Reshaping a nanobody against ferrous iron transport protein A

The target is ferrous iron transport protein A from Eubacteriales, a small protein associated with bacterial iron uptake. The sequence used here may cover only one domain.

Target sequence: MMAYDEKRGMEMEINLDRLMPGFHGVVTSVNTDEMLRLRLRDFGLVTGTKVTVRYKSPDGGVTALELRGTVVALRTCELRKIRVRLI

The binder is a nanobody (VHH) of 118 residues, with three variable loops, CDR1 to CDR3, on a supporting framework.

Starting binder sequence: QVQLVESGGGLVQAGGSLRLSCAASGSTFSIRIVGWYRQAPGKERELVAAINARGGNAYYADSVKGRFTISRDNAKNTVYLQMNSLKPEDTAVYYCAARRIGTRGLYWGQGTQVTVSS

Modelled complex:
Amino acid sequence: MMAYDEKRGMEMEINLDRLMPGFHGVVTSVNTDEMLRLRLRDFGLVTGTKVTVRYKSPDGGVTALELRGTVVALRTCELRKIRVRLI
Amino acid sequence: QVQLVESGGGLVQAGGSLRLSCAASGSTFSIRIVGWYRQAPGKERELVAAINARGGNAYYADSVKGRFTISRDNAKNTVYLQMNSLKPEDTAVYYCAARRIGTRGLYWGQGTQVTVSS
């Protein structure tokens, strides 16, 4: 009985490492360790930022994110503690 | 205004397959994303698969990846969930949900029961 409930799961929110090309997302939280969080902040990857996956490497280990008009390549495992709402 | 109607649920033996359909009507050209959720008794509802209205790639939860396939037929305004190699733990009510361009809220269908017996 949760169809009208606006819990996070009802907002189509996923971990950013799972975002694939063809999807856009808005960052809802960044729960990484502090050093990584500060580095991500320098790239503009913070709550509210729109992100798009431009490319994933063949083995899936590197994700190229488009955000704020630039492209940043990150290890996919670094993205698993970042939540995004699919848009 | 968007209406979503799920169909294709039922009882199936473990190892079997079912195909769920989510038919959309109304202002469907504004739908950006469609997802399938499931909710088992006593559990929180979880997103199991999602597809972008314009893209070919899909999201899958780890518990269903490799077994479930989401697809779309734009001419019929219908999204499908092909469920293969079904397990008893896949038993749940499956809900179709959609988001329109520029909105936070989701439109929901009524749900369709899937029961996987051993």

The site takes in the target's N-terminal stretch through I14, the helical residue R18, the loop from M20 to H24, and the C-terminal R85, L86 and I87. It offers hydrophobic side chains, charged groups and exposed backbone. Numbering runs sequentially along each chain rather than following an antibody scheme.

All structures and binding effects here are model predictions, not experimental measurements. Each variant is made from the working design, the best so far, and compared with it. Changes always refer to binder residues.

What does G35R/N52D/A97V do to the starting design? G35 in CDR1 and A97 in CDR3 graze the target's M12, while N52 in CDR2 hydrogen-bonds to the backbone of target G22 and rests on target F23.

Result: Predicted affinity falls sharply, and the model cannot place the binder with confidence. Larger side chains may crowd M12, and a charged aspartate may sit poorly against F23, but the effects cannot be separated. The starting design stays.

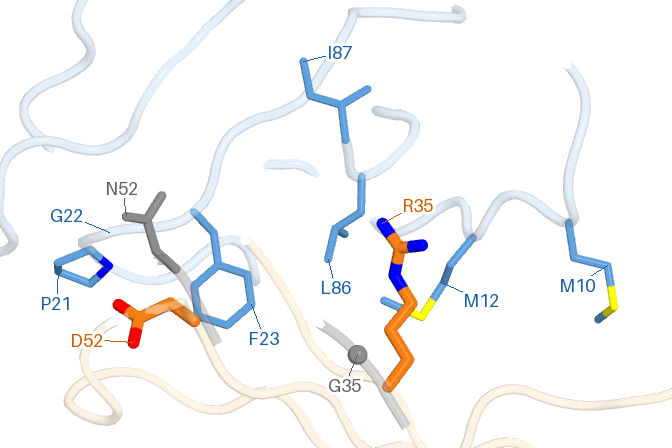
N52D and G35R near target M12, G22 and F23, with old side chains in gray, new ones in orange and target residues in blue. Only one of the repeated predictions is pictured each time, with dashes for its possible hydrogen bonds; the text goes by what most predictions agree on, which may be fewer bonds.

How does N52F/R99Y fare? Binder N52 meets the target's G22 and F23. R99 in CDR3 hydrogen-bonds to the backbone of target E11 and L86, and lies against target R85 despite their shared positive charge.

Result: The variant is set aside after a steep fall in predicted affinity, with no reliable pose. Two hydrogen-bonding side chains have become bulky rings, and either ring may be hard to accommodate.

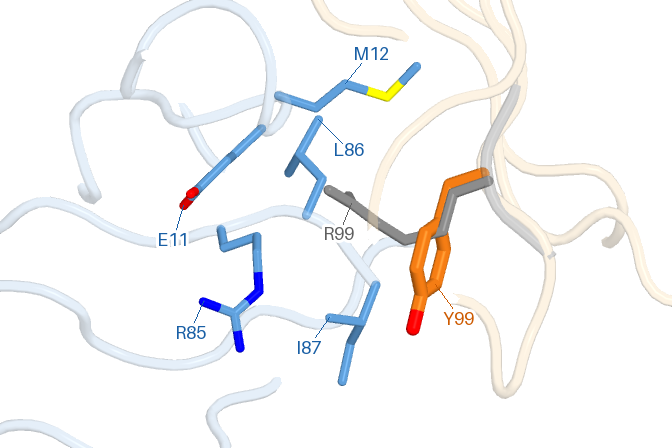
R99Y, laid onto the earlier design's pose, beside target E11, R85 and L86.

What follows from I51L/Y59T in CDR2? I51 only brushes the target's F23, whereas Y59 lies against target I14 and R18.

Result: Predicted affinity falls a long way, and no dependable binding arrangement emerges. Threonine probably cannot cover the surface that the tyrosine ring does, though I51L may contribute too. Neither change is kept.

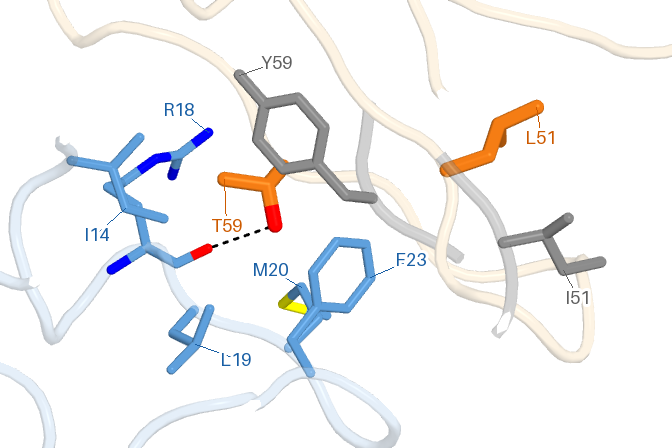
Y59T and I51L with target I14, R18 and F23.

What is the effect of I33V/T103E? I33 in CDR1 sits among the target's M12, F23 and L86, and T103 in CDR3 has no steady contact.

Result: Predicted affinity rises, and this variant becomes the working design. V33 keeps M12 and L86 but lets go of F23, E103 grazes target Y4, and binder W108 gains a backbone-to-backbone hydrogen bond with target A3. Valine is still hydrophobic but one carbon smaller, which may let the binder settle differently. Neither change can be credited alone.

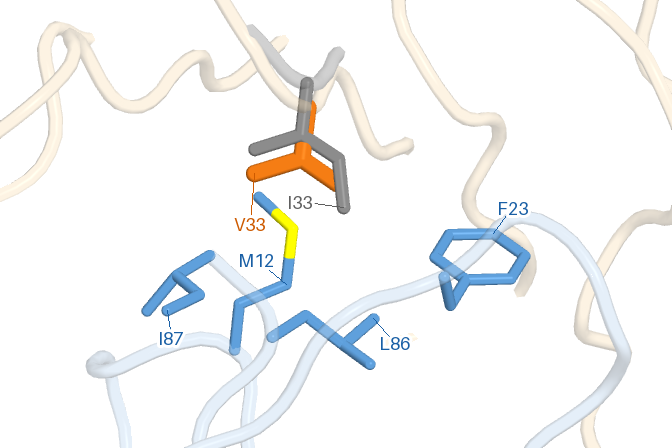
I33V among target M12, F23, L86 and I87.

How does the design respond to V34I/R99Y? V34 in CDR1 has only a glancing contact with the target's M12. Binder R99 bonds to the backbone of target E11 and L86 and presses against E11, R85 and I87.

Result: A large fall in predicted affinity leaves the pose uncertain and the working design unchanged. R99Y has now accompanied such a fall with two different partners, suggesting that a rigid ring fits poorly here, although it is not tested alone.

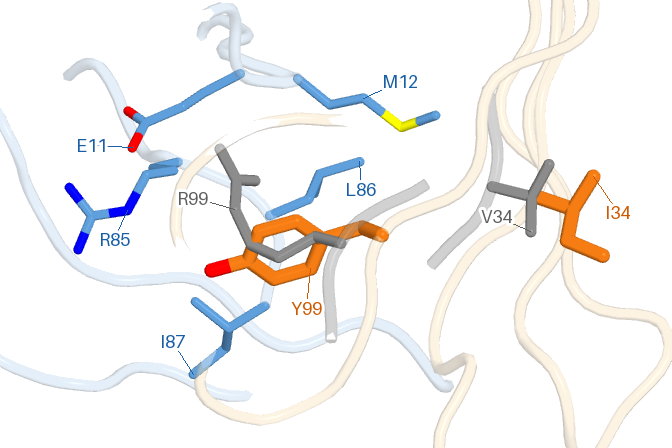
R99Y and V34I near target E11, M12, R85 and L86.

What happens with G55S? This CDR2 glycine makes no lasting contact with the target.

Result: Predicted affinity falls, so glycine stays. Yet S55 hydrogen-bonds to the backbone of target G22, binder V33 reaches target I87, and binder N57 reaches target F23. These added contacts do not explain the fall. One possibility is that the loop favors a backbone shape most easily adopted by glycine.

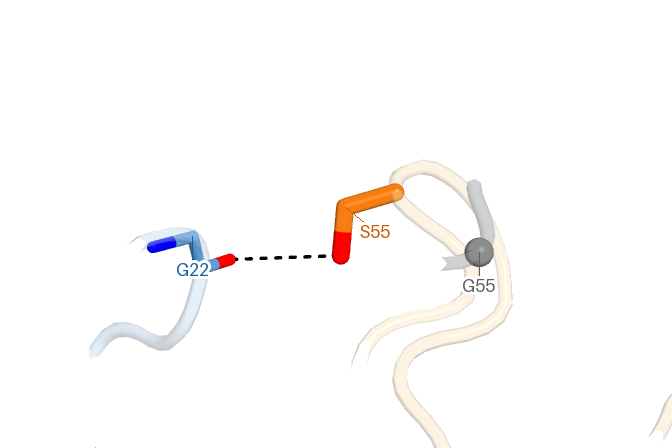
G55S beside target G22.

Where does V33I/N57A lead? Binder V33 contacts the target's M12 and L86. N57 in CDR2 leans on target M20 and hydrogen-bonds to the backbone of target P21.

Result: The variant is dropped, as predicted affinity falls. I33 touches the same residues as valine, while A57 only skims M20 and F23. Binder A58 gains contact with F23, but binder N52 loses its bond to target G22 and binder L106 its contact with target E11. A looser hold on the P21 and G22 backbone may be responsible, though restoring isoleucine could also matter.

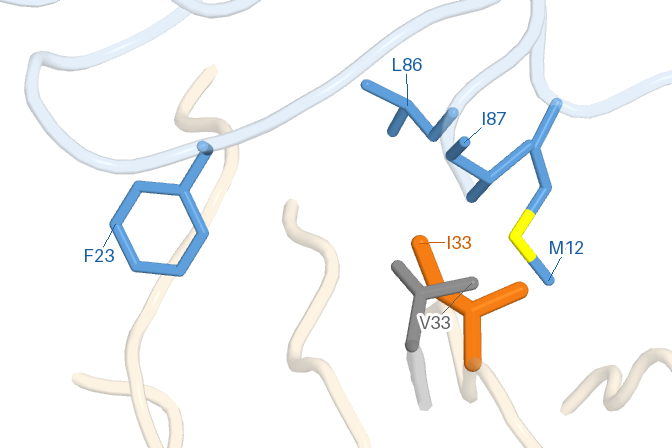
V33I with target M12, F23, L86 and I87.

What comes of A97F/Y107I in CDR3? A97 lies at the edge of the target's M12, and Y107 rests against target Y4.

Result: Predicted affinity falls heavily, with no convincing pose, and both changes are discarded. A phenyl ring may not fit where alanine's methyl group sits, and isoleucine gives up an aromatic partner for Y4.

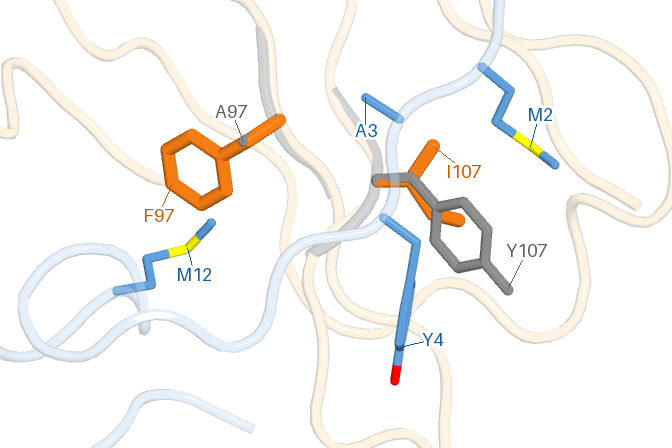
Y107I and A97F, laid onto the earlier design's pose, near target Y4 and M12.

And what of R99I/Y107I? Binder R99 links the backbone of target E11 and L86 while lying close to target R85, and binder Y107 contacts target Y4.

Result: Predicted affinity is about unchanged, and the working design stays. I99 nestles against target M12, L86 and I87, while I107 has no steady contact. Binder V33 trades L86 for F23, binder Y37 moves its hydrogen bond from the backbone of M12 to that of E11, and binder G105 loses its bond to Y4. Hydrophobic packing and relief from R85's like charge may offset the lost bonds. Since Y107I is tolerated here, A97F is the likelier cause of the previous variant's fall.

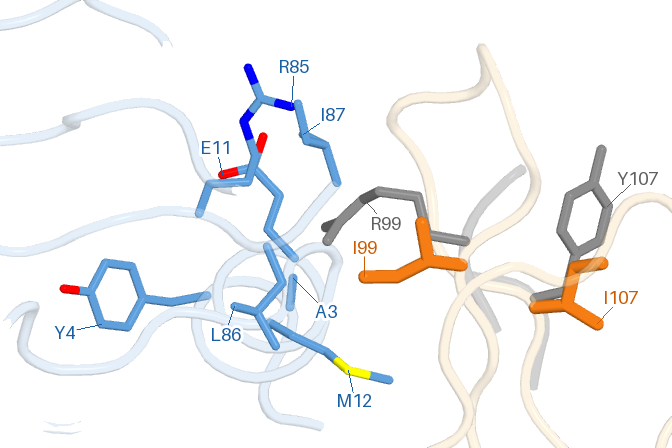
R99I and Y107I with target Y4, M12, L86 and I87.

What does G35T/A58M/R99S bring? Binder G35 grazes the target's M12, A58 in CDR2 grazes target M20 and F23, and R99 reaches across target E11, R85, L86 and I87.

Result: Predicted affinity falls far, and the model finds no trustworthy pose. Serine offers neither arginine's reach nor isoleucine's hydrophobic surface, while the other two changes add bulk where room may be scarce. None is carried forward.

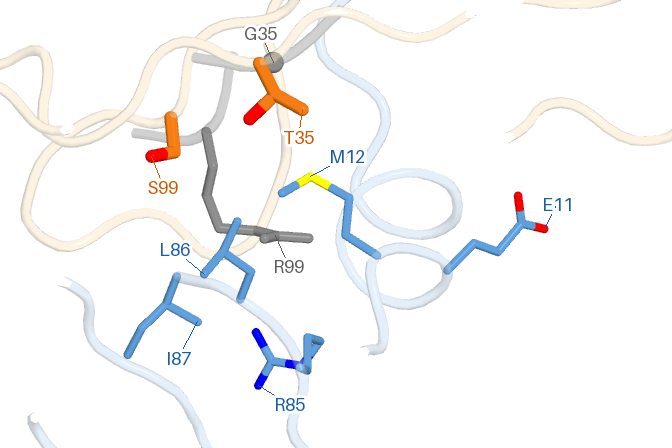
R99S and G35T near target E11, M12, R85 and L86.

How does A58L/R99K compare? Binder A58 sits lightly by the target's M20 and F23, and binder R99 bonds to the backbone of target E11 and L86.

Result: The working design stands, since predicted affinity falls steeply and the pose is unresolved. Lysine keeps a positive charge near target R85 but lacks arginine's broad hydrogen-bonding group, so it may retain the cost without the benefit. Leucine at 58 could also be too large.

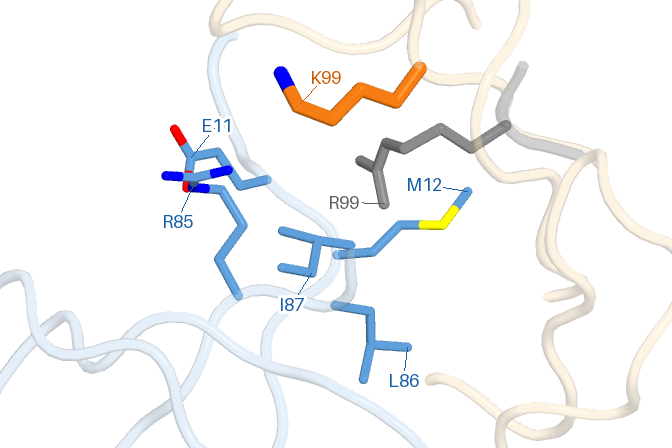
R99K beside target E11, R85 and L86.

What happens when CDR3 takes R104Y/G105L/L106E? R104 is near the like-charged target R85, and the backbone of G105 bonds to target Y4. L106 pairs its backbone with target D5 and lays its side chain on target E11 and M12.

Result: There is a large fall in predicted affinity and no confident placement, so the variant is left behind. Glutamate at 106 would put a negative charge beside E11 and remove hydrophobic cover from M12. Replacing G105 may also disturb the loop, and any benefit of removing R104's charge is hidden.

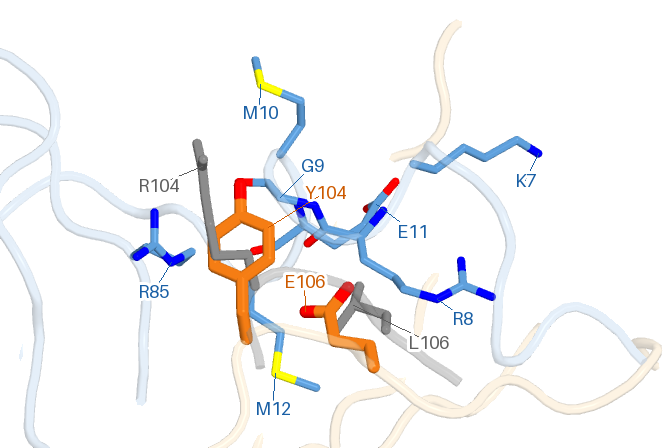
L106E and R104Y with target E11, M12 and R85.

What is the effect of N52P? This CDR2 asparagine hydrogen-bonds to the backbone of target G22 and touches target F23.

Result: Predicted affinity rises, and P52 enters the working design. Proline gives up the hydrogen bond and fits against G22 and F23, while binder V33, A50 and Y59 all gain contact with F23. Its compact, nonpolar ring probably helps close a hydrophobic pocket around that side chain, and it may stiffen CDR2. The bond to G22 is evidently dispensable.

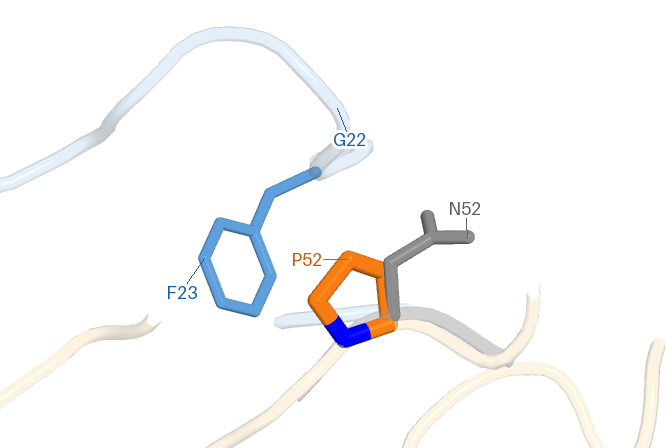
N52P against target G22 and F23.

How does G55R/G56I/L106W fare? In CDR2, G55 has no steady contact and G56 brushes the target's P21 and G22. Binder L106 bonds to the backbone of target D5 and covers target E11 and M12.

Result: Predicted affinity falls sharply, and the changes are not kept. The binder shifts: R55 lies on P21 and G22, I56 loses touch, and W106 meets M12 and target L86. Framework R45 and W108 pick up target M10, but binder V33 loses M12 and L86, and binder Y37 loses its bond to the M12 backbone. The added bulk seems to displace central contacts, though no one change is isolated.

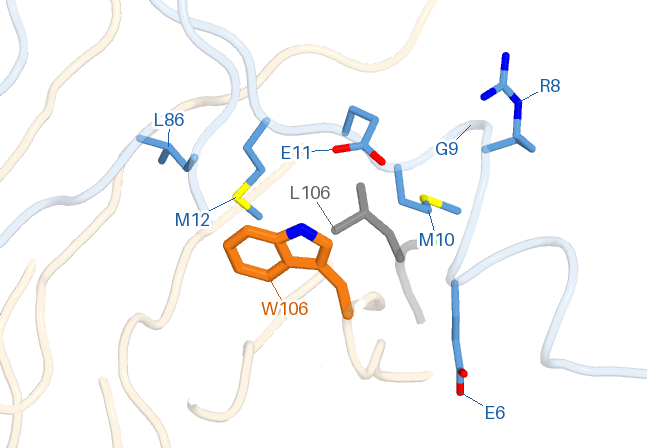
L106W near target M10, E11, M12 and L86.

What follows from V34T/N57G/A58T? Binder V34 grazes the target's M12 and binder A58 grazes target M20 and F23. Binder N57 leans on M20 and shares a backbone-to-backbone hydrogen bond with target P21.

Result: With a rise in predicted affinity, all three changes join the working design. Both threonines keep the same light contacts, and G57 preserves the P21 bond, which needs no side chain. Binder R32 gains a hydrogen bond to the backbone of target I87, and binder R104 no longer sits close to target R85. Glycine may ease the loop's fit in a way alanine does not, but the credit belongs to the set.

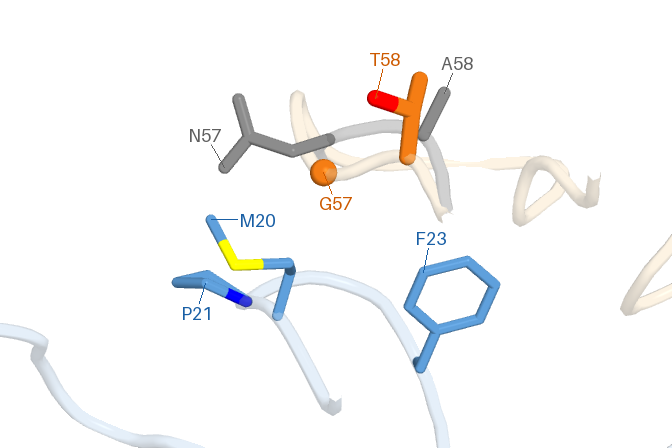
N57G and A58T beside target M20, P21 and F23.

What does A50I do? This CDR2 alanine sits against the target's F23.

Result: Predicted affinity falls a long way, and no reliable pose remains, so alanine stays. Both residues are hydrophobic, which points to size and shape: the pocket around F23 probably has room for a methyl group but not a larger, branched side chain.

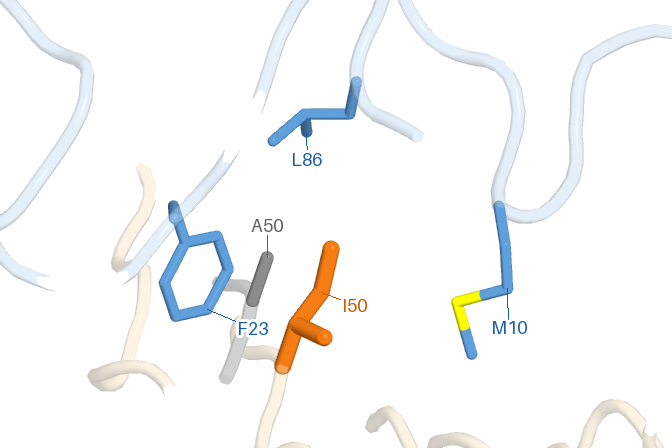
A50I with target M10, F23 and L86.

How does the design respond to G105S? The backbone of this CDR3 glycine hydrogen-bonds to the target's Y4.

Result: Predicted affinity holds roughly level, and the change is not adopted. S105 has no steady contact, and binder R104 returns to the vicinity of target R85. Binder R99 and L106 lose their bonds to target G9 and D5 respectively, and binder Y107 leaves Y4. The contacts do not explain why this costs so little, though these peripheral ones may contribute only weakly.

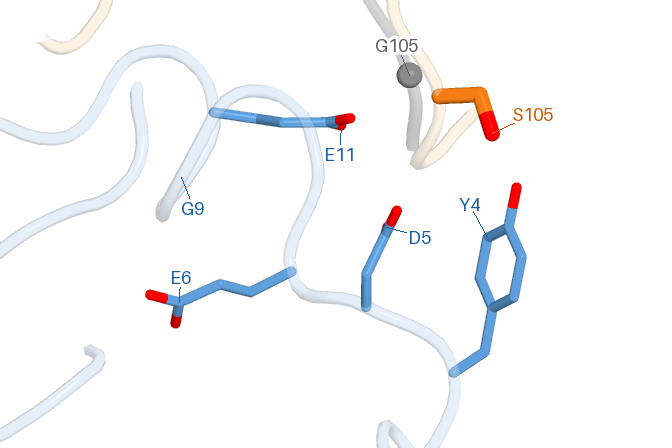
G105S near target Y4, D5 and G9.

What comes of P52G/G57D? Binder P52 fits against the target's G22 and F23, and binder G57 pairs its backbone with target P21.

Result: Predicted affinity falls steeply, the pose becomes uncertain, and the working design is retained. Glycine at 52 removes a likely wall of the F23 pocket, while aspartate at 57 adds charge beside a largely nonpolar loop. Either could account for the fall.

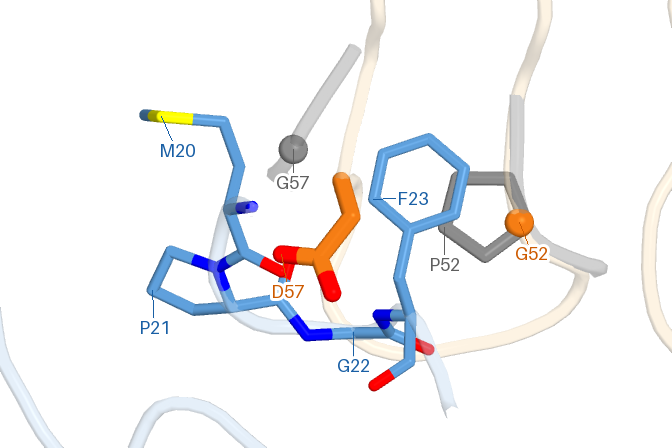
G57D and P52G, laid onto the earlier design's pose, with target P21, G22 and F23.

The best design overall carries I33V/V34T/N52P/N57G/A58T/T103E. Its predicted affinity is far above that of the starting design, and its interface is modelled with confidence.

Final binder sequence: QVQLVESGGGLVQAGGSLRLSCAASGSTFSIRVTGWYRQAPGKERELVAAIPARGGGTYYADSVKGRFTISRDNAKNTVYLQMNSLKPEDTAVYYCAARRIGERGLYWGQGTQVTVSS

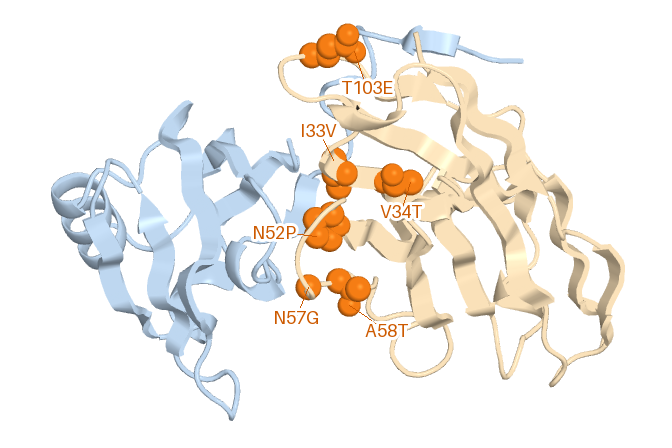
The whole final complex, with the target in pale blue, the binder in pale orange and the side chains that differ from the start as orange spheres.

What does this target want from a binder? The predictions favor a close hydrophobic fit around its M12 and F23. Binder V33 touches both, Y37, L47 and L106 cover M12, and A50, P52 and Y59 enclose F23. Compact side chains suit positions 33, 50 and 52, with the clearest evidence for alanine at 50 and proline at 52. The aromatic Y59 also spans target I14 and R18.

Around this core, the predicted interface relies on hydrogen bonds to the target's backbone: binder Y37 to M12, G57 to P21, R32 to I87, and R99 to G9, E11 and L86. Hydrophobic isoleucine appears to be an alternative at 99. Binder D62 forms a salt bridge with target R18, though it is never varied, and binder residues 105 to 108 follow the target's N-terminal stretch, where some contacts seem expendable.

The predictions favor keeping glycine at binder position 55 and avoiding extra bulk at 50. Less certainly, because the changes come in combinations, they argue against larger residues at 35 and 97, a small one at 59, tyrosine, serine or lysine at 99, tryptophan at 106, and acidic residues at 52, 57 or 106. An added contact does not by itself raise predicted affinity, and the favored changes leave the hold on M12 and F23 secure.